# Reshaping a nanobody against a YafQ family toxin

The target was a YafQ family toxin from a type II toxin-antitoxin system of Acetomicrobium.

Target sequence: MLDIRYSSQFKKDIRRLKRQGKDLEKLREAILLLAEGVALPAHYLDHSLRGQWNKYREIHIENDWILIYRKTEKELSFSFNRFTFRTF

Starting nanobody, numbered sequentially along the chain: QVQLVESGGGLVQPGGSLRLSCAASGFSISISTMGWYRQAPGKQRELVARFDFIDDADYADSVKGRFTISGDNAKNTVYLQMNSLKPEDTAVYYCNAIRLVRGSSGEKETYWGQGTQVTVSS

Predicted structure:
Amino acid sequence: MLDIRYSSQFKKDIRRLKRQGKDLEKLREAILLLAEGVALPAHYLDHSLRGQWNKYREIHIENDWILIYRKTEKELSFSFNRFTFRTF
Amino acid sequence: QVQLVESGGGLVQPGGSLRLSCAASGFSISISTMGWYRQAPGKQRELVARFDFIDDADYADSVKGRFTISGDNAKNTVYLQMNSLKPEDTAVYYCNAIRLVRGSSGEKETYWGQGTQVTVSS
Repeated sequence: MLDIRYSSQFKKDIRRLKRQGKDLEKLREAILLLAEGVALPAHYLDHSLRGQWNKYREIHIENDWILIYRKTEKELSFSFNRFTFRTF
Repeated sequence: QVQLVESGGGLVQPGGSLRLSCAASGFSISISTMGWYRQAPGKQRELVARFDFIDDADYADSVKGRFTISGDNAKNTVYLQMNSLKPEDTAVYYCNAIRLVRGSSGEKETYWGQGTQVTVSS
């Protein structure tokens, strides 16, 4: 069983997302999939970050909602949620 | 197989303290809603404390400031620290877990421990 960790920033992000009315059940489902080690559906766009952050990965819970995490053989860590606002 | 095993109950004088433990197996508490409920003789089971990985801890009004729920993810164990105990806290305390079932939005499984007796009397 993986050692699952949530950072203090992640917990602050959760409170912000709740105030914004985001559907936190989407987050719970994504975390469950990552914890169970199953292949993620393609729509999550799971990929590594670049540069100094290359041990971290990101997935898209929604187009503008990004979850940042790290996974090793023994540990699954959730670092923060980022809300990306895009204008075309 | 999911199991919840409570321990730490006992007899204590008013003003005393106890720490209850709930050892979980078959699932991870770090992706579950964990809680403590209690039931006194002749009464309905009531929520005492609850938390999960997304929500801050929630407490019954009658125990706020006296009881603290916490978890140790490495030991897969949930605790209830009970301070300033009163005779009205006398009850069987039950550990509760709610797990999200993968693959179906909104489906949840609920599990109960067998309970541990807490008796507060002079």

All structures and binding effects described here come from computation, not from measurement.

## CDR2 and the target's hydrophobic patch

The first variant made two changes in the nanobody's CDR2, F53W and I54T. F53 had rested against the target's Y6, R28 and I31, and I54 against its I14, L24 and R28. With both changes in place, predicted binding was stronger than for the starting design.

W53 kept the phenylalanine's partners and also reached the target's I14, L24 and L27, while T54 stayed beside I14 and hydrogen-bonded to K18. The binder's D56 took over from D55 in a salt bridge to K18, and D52 lost its bridge to R28. The larger ring probably filled the hydrophobic patch better, with threonine suiting its polar edge, though neither change was tested alone. Both were carried forward.

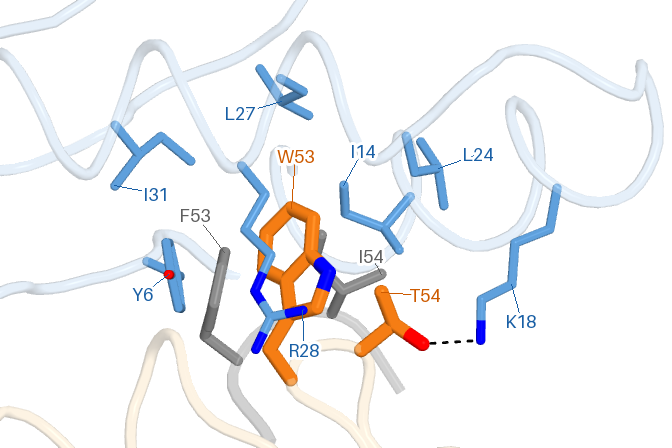
F53W and I54T, with old side chains in gray, new ones in orange, and target residues including Y6, I14, K18, L24 and L27 in blue. Dashes in these pictures mark polar contacts in a single prediction; a bond that most other predictions lack is treated as absent in the text.

## Position 31 in CDR1, and the CDR3 loop

The next variant paired I31K in CDR1 with S105R in CDR3. The binder's I31 had nestled against the target's I4, R28 and I31, with a backbone hydrogen bond to R28, while S105 only grazed E29. If these changes were made, binding would probably be severely compromised.

The variant could not be placed reliably on the target, leaving no new contacts to interpret. A lysine among hydrophobic side chains and near the positive R28 is a plausible cause, but S105R may have contributed.

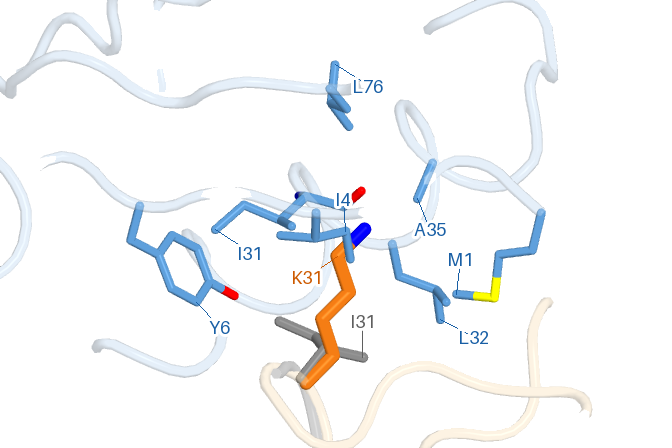
I31K, laid onto the earlier design's pose, near the target's I4, Y6, I31 and L32.

Another variant combined I31D, at the same largely hydrophobic site, with T54Q, which replaced the threonine touching the target's I14 and K18. The computed call was far worse than the best design so far.

Again, no trustworthy binding arrangement emerged. Burying a charge of either sign at position 31 may be costly, although the longer glutamine could also have disturbed the fit beside K18.

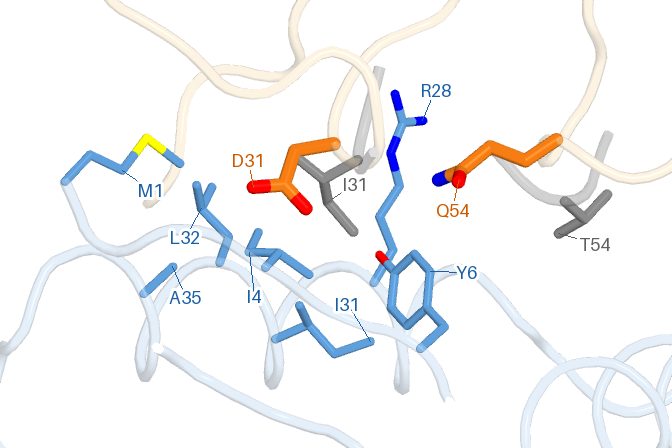
I31D and T54Q, laid onto the earlier design's pose, with target residues including I4, Y6, R28 and I31.

G106R replaced a CDR3 glycine that had no lasting contact with the target. Here, modelled binding held about level.

The arginine formed a salt bridge with the target's D23 and lay against E25. Exposed charge pairs often gain little because both partners must shed water, which may explain the flat result. The change was not kept at this stage.

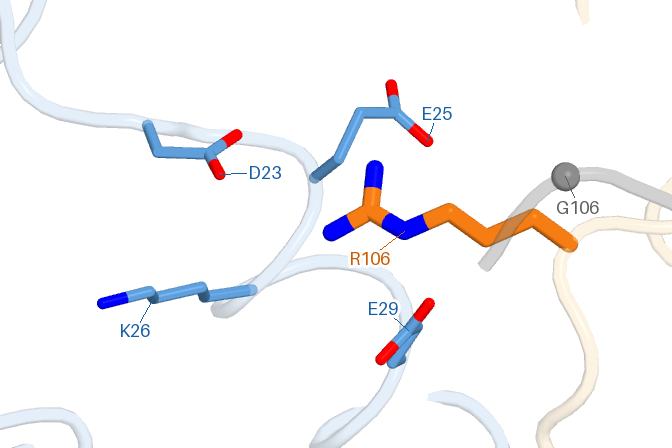
G106R beside the target's D23, E25, K26 and E29.

## CDR1 and the target's N-terminus

S28W changed a CDR1 serine that only brushed the target's M1 and I4. With it in place, predicted binding was much stronger than for the best design so far.

The tryptophan spread across the target's M1, I4, L32, A35 and E36 and hydrogen-bonded to the backbone of L2. The binder's W53 also picked up the target's F10. Tryptophan offers a broad nonpolar face and a ring NH, and this site between the N-terminus and a helix apparently had a use for both. S28W was carried forward.

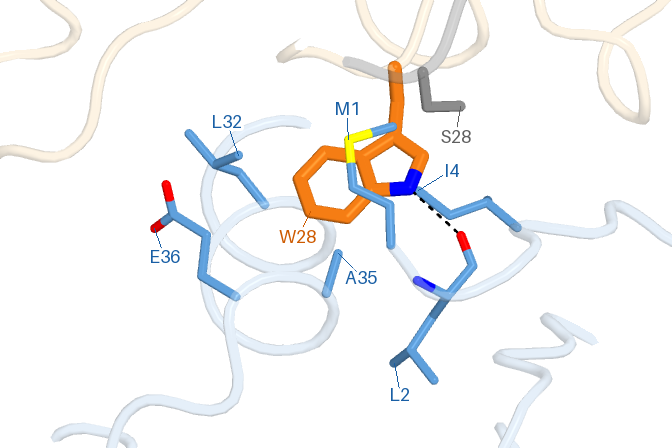
S28W among the target's M1, L2, I4, L32, A35 and E36.

I31L swapped the binder's isoleucine, now touching the target's R28, I31 and L32, for its isomer. If this change were made, binding would probably be unaffected.

Leucine kept those contacts and the backbone hydrogen bond and added the target's I4, while W53 lost F10. The site seemed to accept either aliphatic shape, and isoleucine stayed.

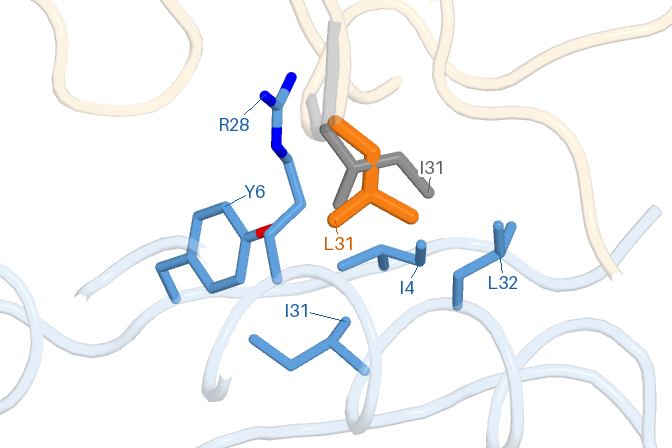
I31L with the target's I4, Y6, R28, I31 and L32.

W28L was then tried with G106R. The binder's W28 had stretched from the target's N-terminus to L32, A35 and E36, while G106 skimmed E29. The prediction for this pair came out worse.

L28 reached only M1 and I4 and made no hydrogen bond to L2, and the binder's S30 lost its packing against Y6. R106 formed salt bridges to D23 and E29. Since G106R alone had been neutral earlier, the likelier cause was leucine, which is hydrophobic but seemingly too small to span the site.

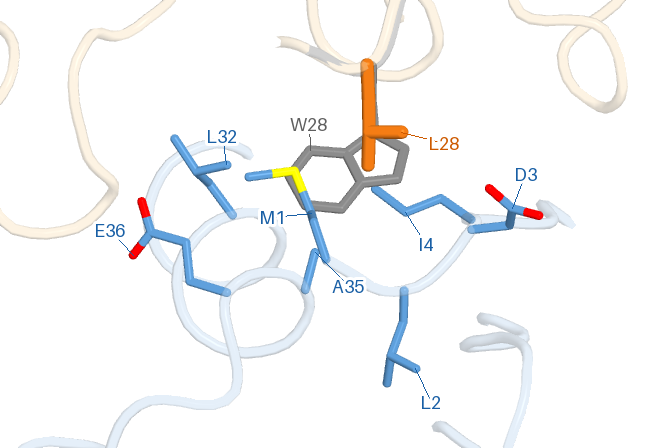
W28L near the target's M1, L2, I4, L32, A35 and E36.

## Around the target's R28 and its acidic neighbours

I31Y and T33D came together in CDR1. The binder's I31 had been tucked against the target's R28, I31 and L32, and T33 made only glancing contact with R28. Predicted binding worsened sharply.

No reliable complex was obtained. Tyrosine may be too bulky for a site that accepted isoleucine and leucine, but this variant could not separate its effect from the aspartate's.

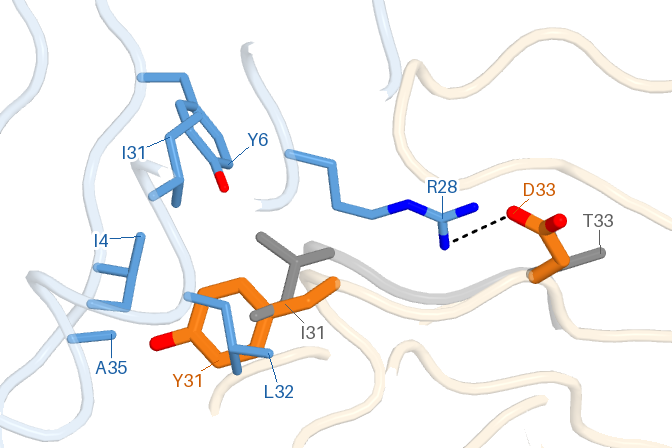
I31Y and T33D with target residues including I4, R28, I31 and L32.

K108Q removed a CDR3 lysine that formed a salt bridge with the target's E25 but also sat near the like-charged R28. With glutamine in place, computed binding was about the same as for the best design so far.

Q108 made only faint contact with either residue. Losing an attraction and a repulsion together may have cancelled out, and the lysine was retained.

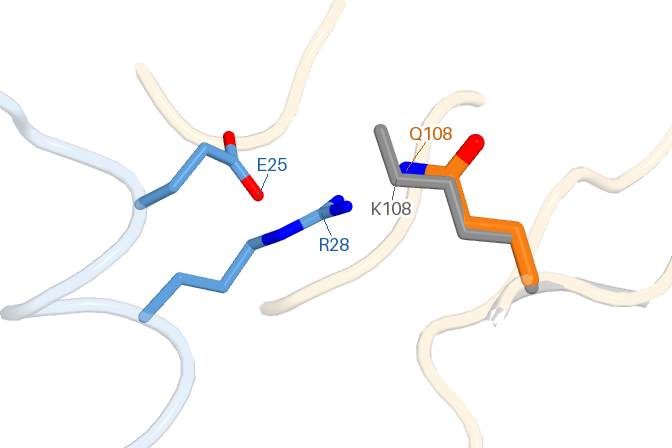
K108Q beside the target's E25 and R28.

The next variant combined T33D with G106R, replacing residues that lightly touched the target's R28 and E29, respectively. If both changes were made, binding would probably be improved.

D33 formed a salt bridge with R28, and R106 bridged to D23 and E29 while lying against E25. W53 lost its contact with F10. Each new charge met an opposite one, which likely explains the gain. The earlier neutral result for G106R points toward D33, but the aspartate was never tested alone. Its tolerance here also suggests that tyrosine was the trouble in the I31Y variant. T33D and G106R were both carried forward.

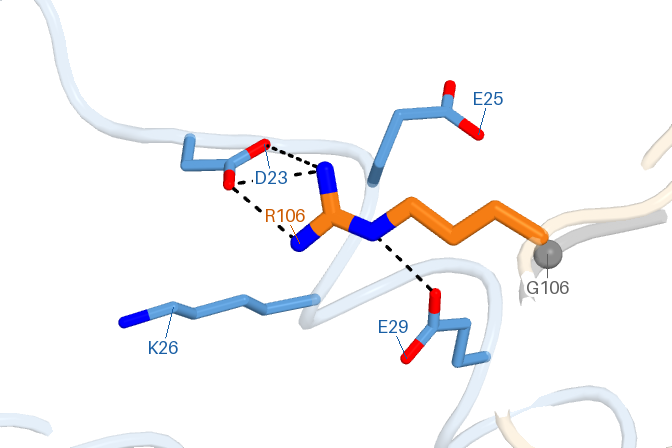
G106R facing the target's D23, E25, K26 and E29.

## CDR3 along the helix, and the CDR1 and CDR2 contacts nearby

S32A in CDR1 was paired with L100Y in CDR3. The binder's S32 had scarcely touched the target's R28, whereas L100 lay along a helix against R28, E29 and L32. The modelled call was worse than the best design so far.

A32 remained marginal, and Y100 kept only R28. Elsewhere, the binder's W28 lost L32, its I31 stopped packing against R28, and R106 lost its bridge to D23. The rigid ring may have fitted the helix poorly and shifted its neighbours.

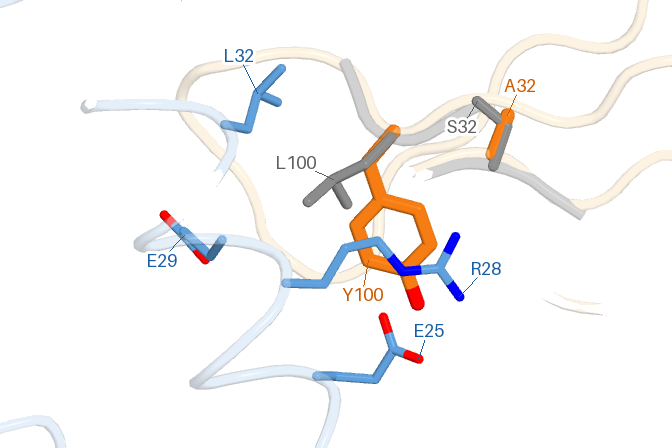
L100Y and S32A with the target's E25, R28, E29 and L32.

L100Y was also combined with S104L, changing both the leucine on the helix and a CDR3 serine with no persistent target contact. Predicted binding worsened.

Y100 again touched only R28, and L104 found no stable partner. The binder's I31 lost its packing against R28, and K108 lost its bridge to E25 while moving away from R28. Two weaker variants now shared the tyrosine, making it the likely cause.

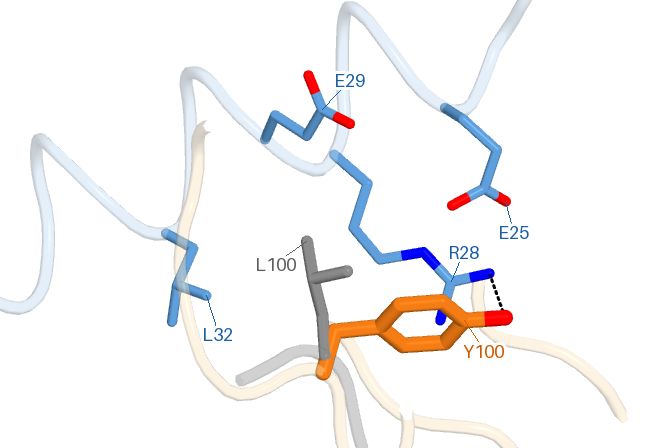
L100Y against the target's E25, R28, E29 and L32.

S32K and V101S altered two binder residues at the fringe of the interface, S32 grazing the target's R28 and V101 its L32. With these in place, predicted binding was far weaker than for the best design so far.

K32 still hardly touched R28, and S101 had no lasting contact. The binder's W28 and L100 both lost L32, and L100 lost E29 too, although R99 gained a salt bridge to E36. Lysine may have been repelled by R28, or valine may have supported the packing around L32. The two effects could not be separated.

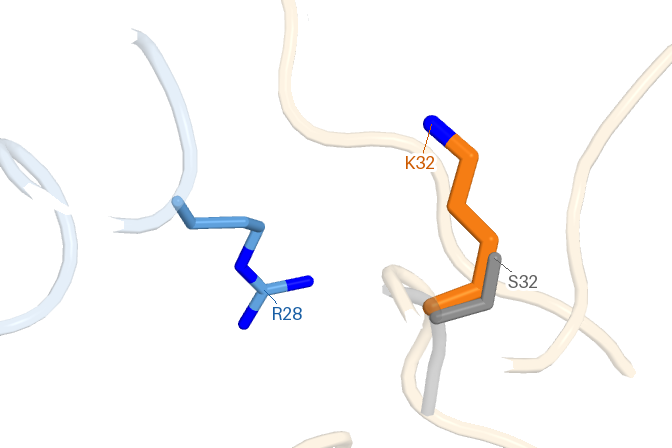
S32K near the target's R28.

S30Y in CDR1 came with D56Y in CDR2. S30 had sat against the target's Y6, with a backbone hydrogen bond to it, and D56 had formed the salt bridge to K18. If this pair were introduced, binding would probably be badly compromised.

Y30 kept the hydrogen bond but leaned on I4 instead, Y56 only brushed K18, and W53 lost Y6. The missing charge pair, crowding near Y6, or both could account for the drop.

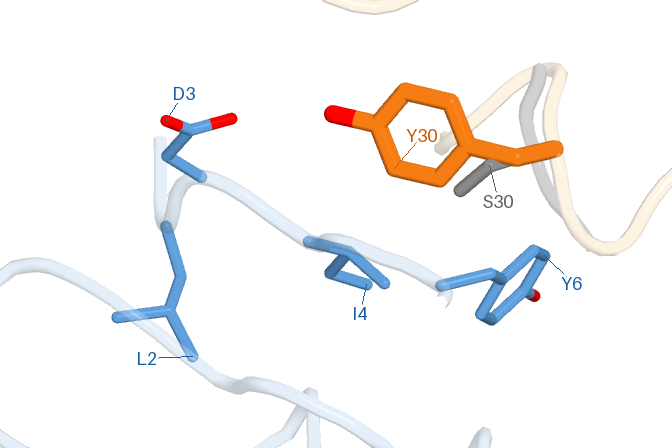
S30Y beside the target's L2, D3, I4 and Y6.

L100Y was then tested alone, replacing the leucine that touched the target's R28, E29 and L32. Its computed result was worse.

Once more the tyrosine contacted only R28. R106 lost its bridge to E29, and K108 moved away from E25 and R28. This change was therefore enough by itself to weaken predicted binding, probably because leucine follows the helix surface better than a flat ring does.

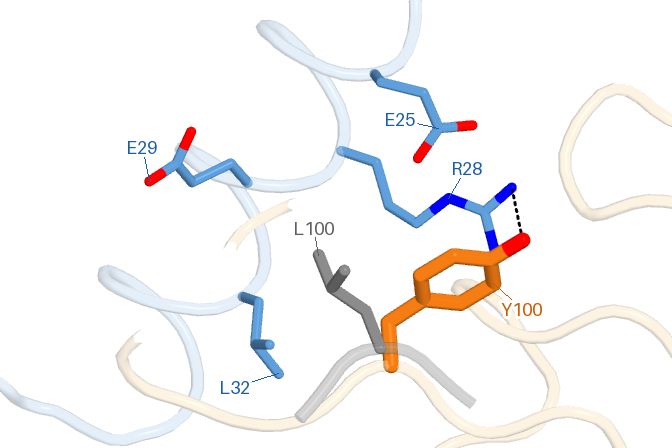
L100Y with the target's E25, R28, E29 and L32.

S104L alone changed the CDR3 serine that had no regular partner on the target. Modelled binding held steady.

The leucine also stayed clear of the target, so its extra hydrophobic surface apparently had nothing to cover. It was not kept.

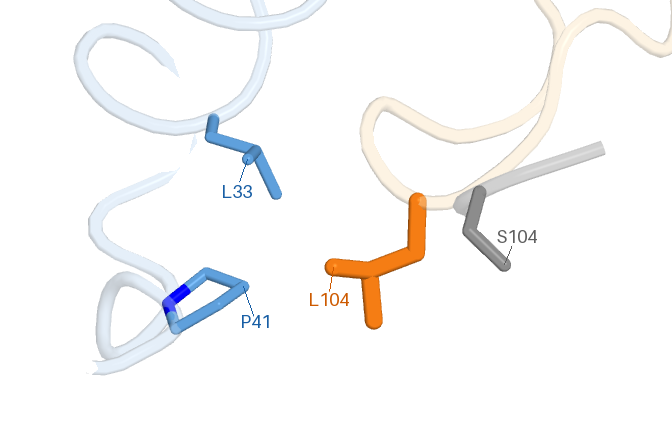
S104L with the target's L33 and P41.

S32A alone removed the hydroxyl from the binder serine that skimmed the target's R28. With alanine in place, predicted binding was about the same as for the best design so far.

A32 made the same slight contact, suggesting that the hydroxyl contributed little. The serine stayed.

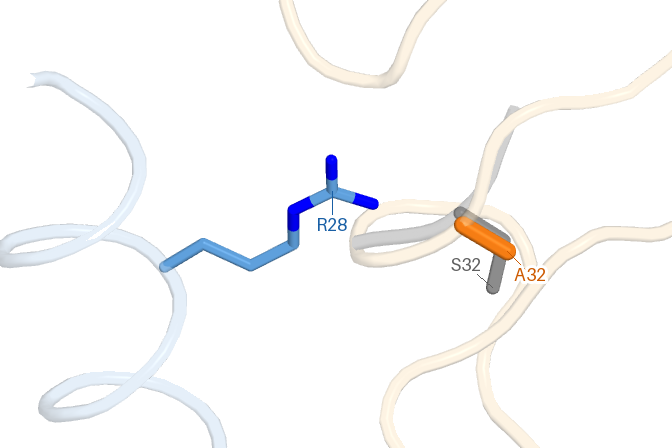
S32A near the target's R28.

## The whole interface

The best design overall carried S28W, T33D, F53W, I54T and G106R. It was predicted to bind far better than the starting nanobody, with a confidently modelled interface.

Final sequence: QVQLVESGGGLVQPGGSLRLSCAASGFWISISDMGWYRQAPGKQRELVARFDWTDDADYADSVKGRFTISGDNAKNTVYLQMNSLKPEDTAVYYCNAIRLVRGSSREKETYWGQGTQVTVSS

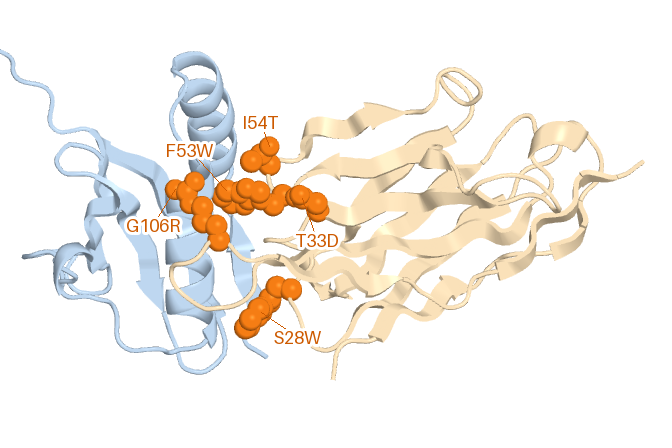
The final complex, with the target in pale blue, the binder in pale orange and the side chains that differ from the start as orange spheres.

The predictions favor a binder with two large aromatic anchors. Tryptophan at position 28, the clearest single gain, spans the target's N-terminus, L32 and A35, while tryptophan at 53 covers the patch around Y6, L24, L27 and I31. Aliphatic side chains suit the helix nearby, with isoleucine or leucine at 31 and leucine at 100.

Around that core, the favored design matches the target's charges. The binder's D33 faces R28, T54 and D56 meet K18, R102 pairs with E36, and R106 faces D23 and E29. Extra salt bridges did not guarantee a predicted gain, however, and the tested changes at 104 and 108 made little difference.

The predictions argue against tyrosine at 100 and probably against shrinking W28. With less certainty, because the changes came in pairs, they also discourage charged or bulky residues at 31, S32K with V101S, and tyrosines at 30 and 56.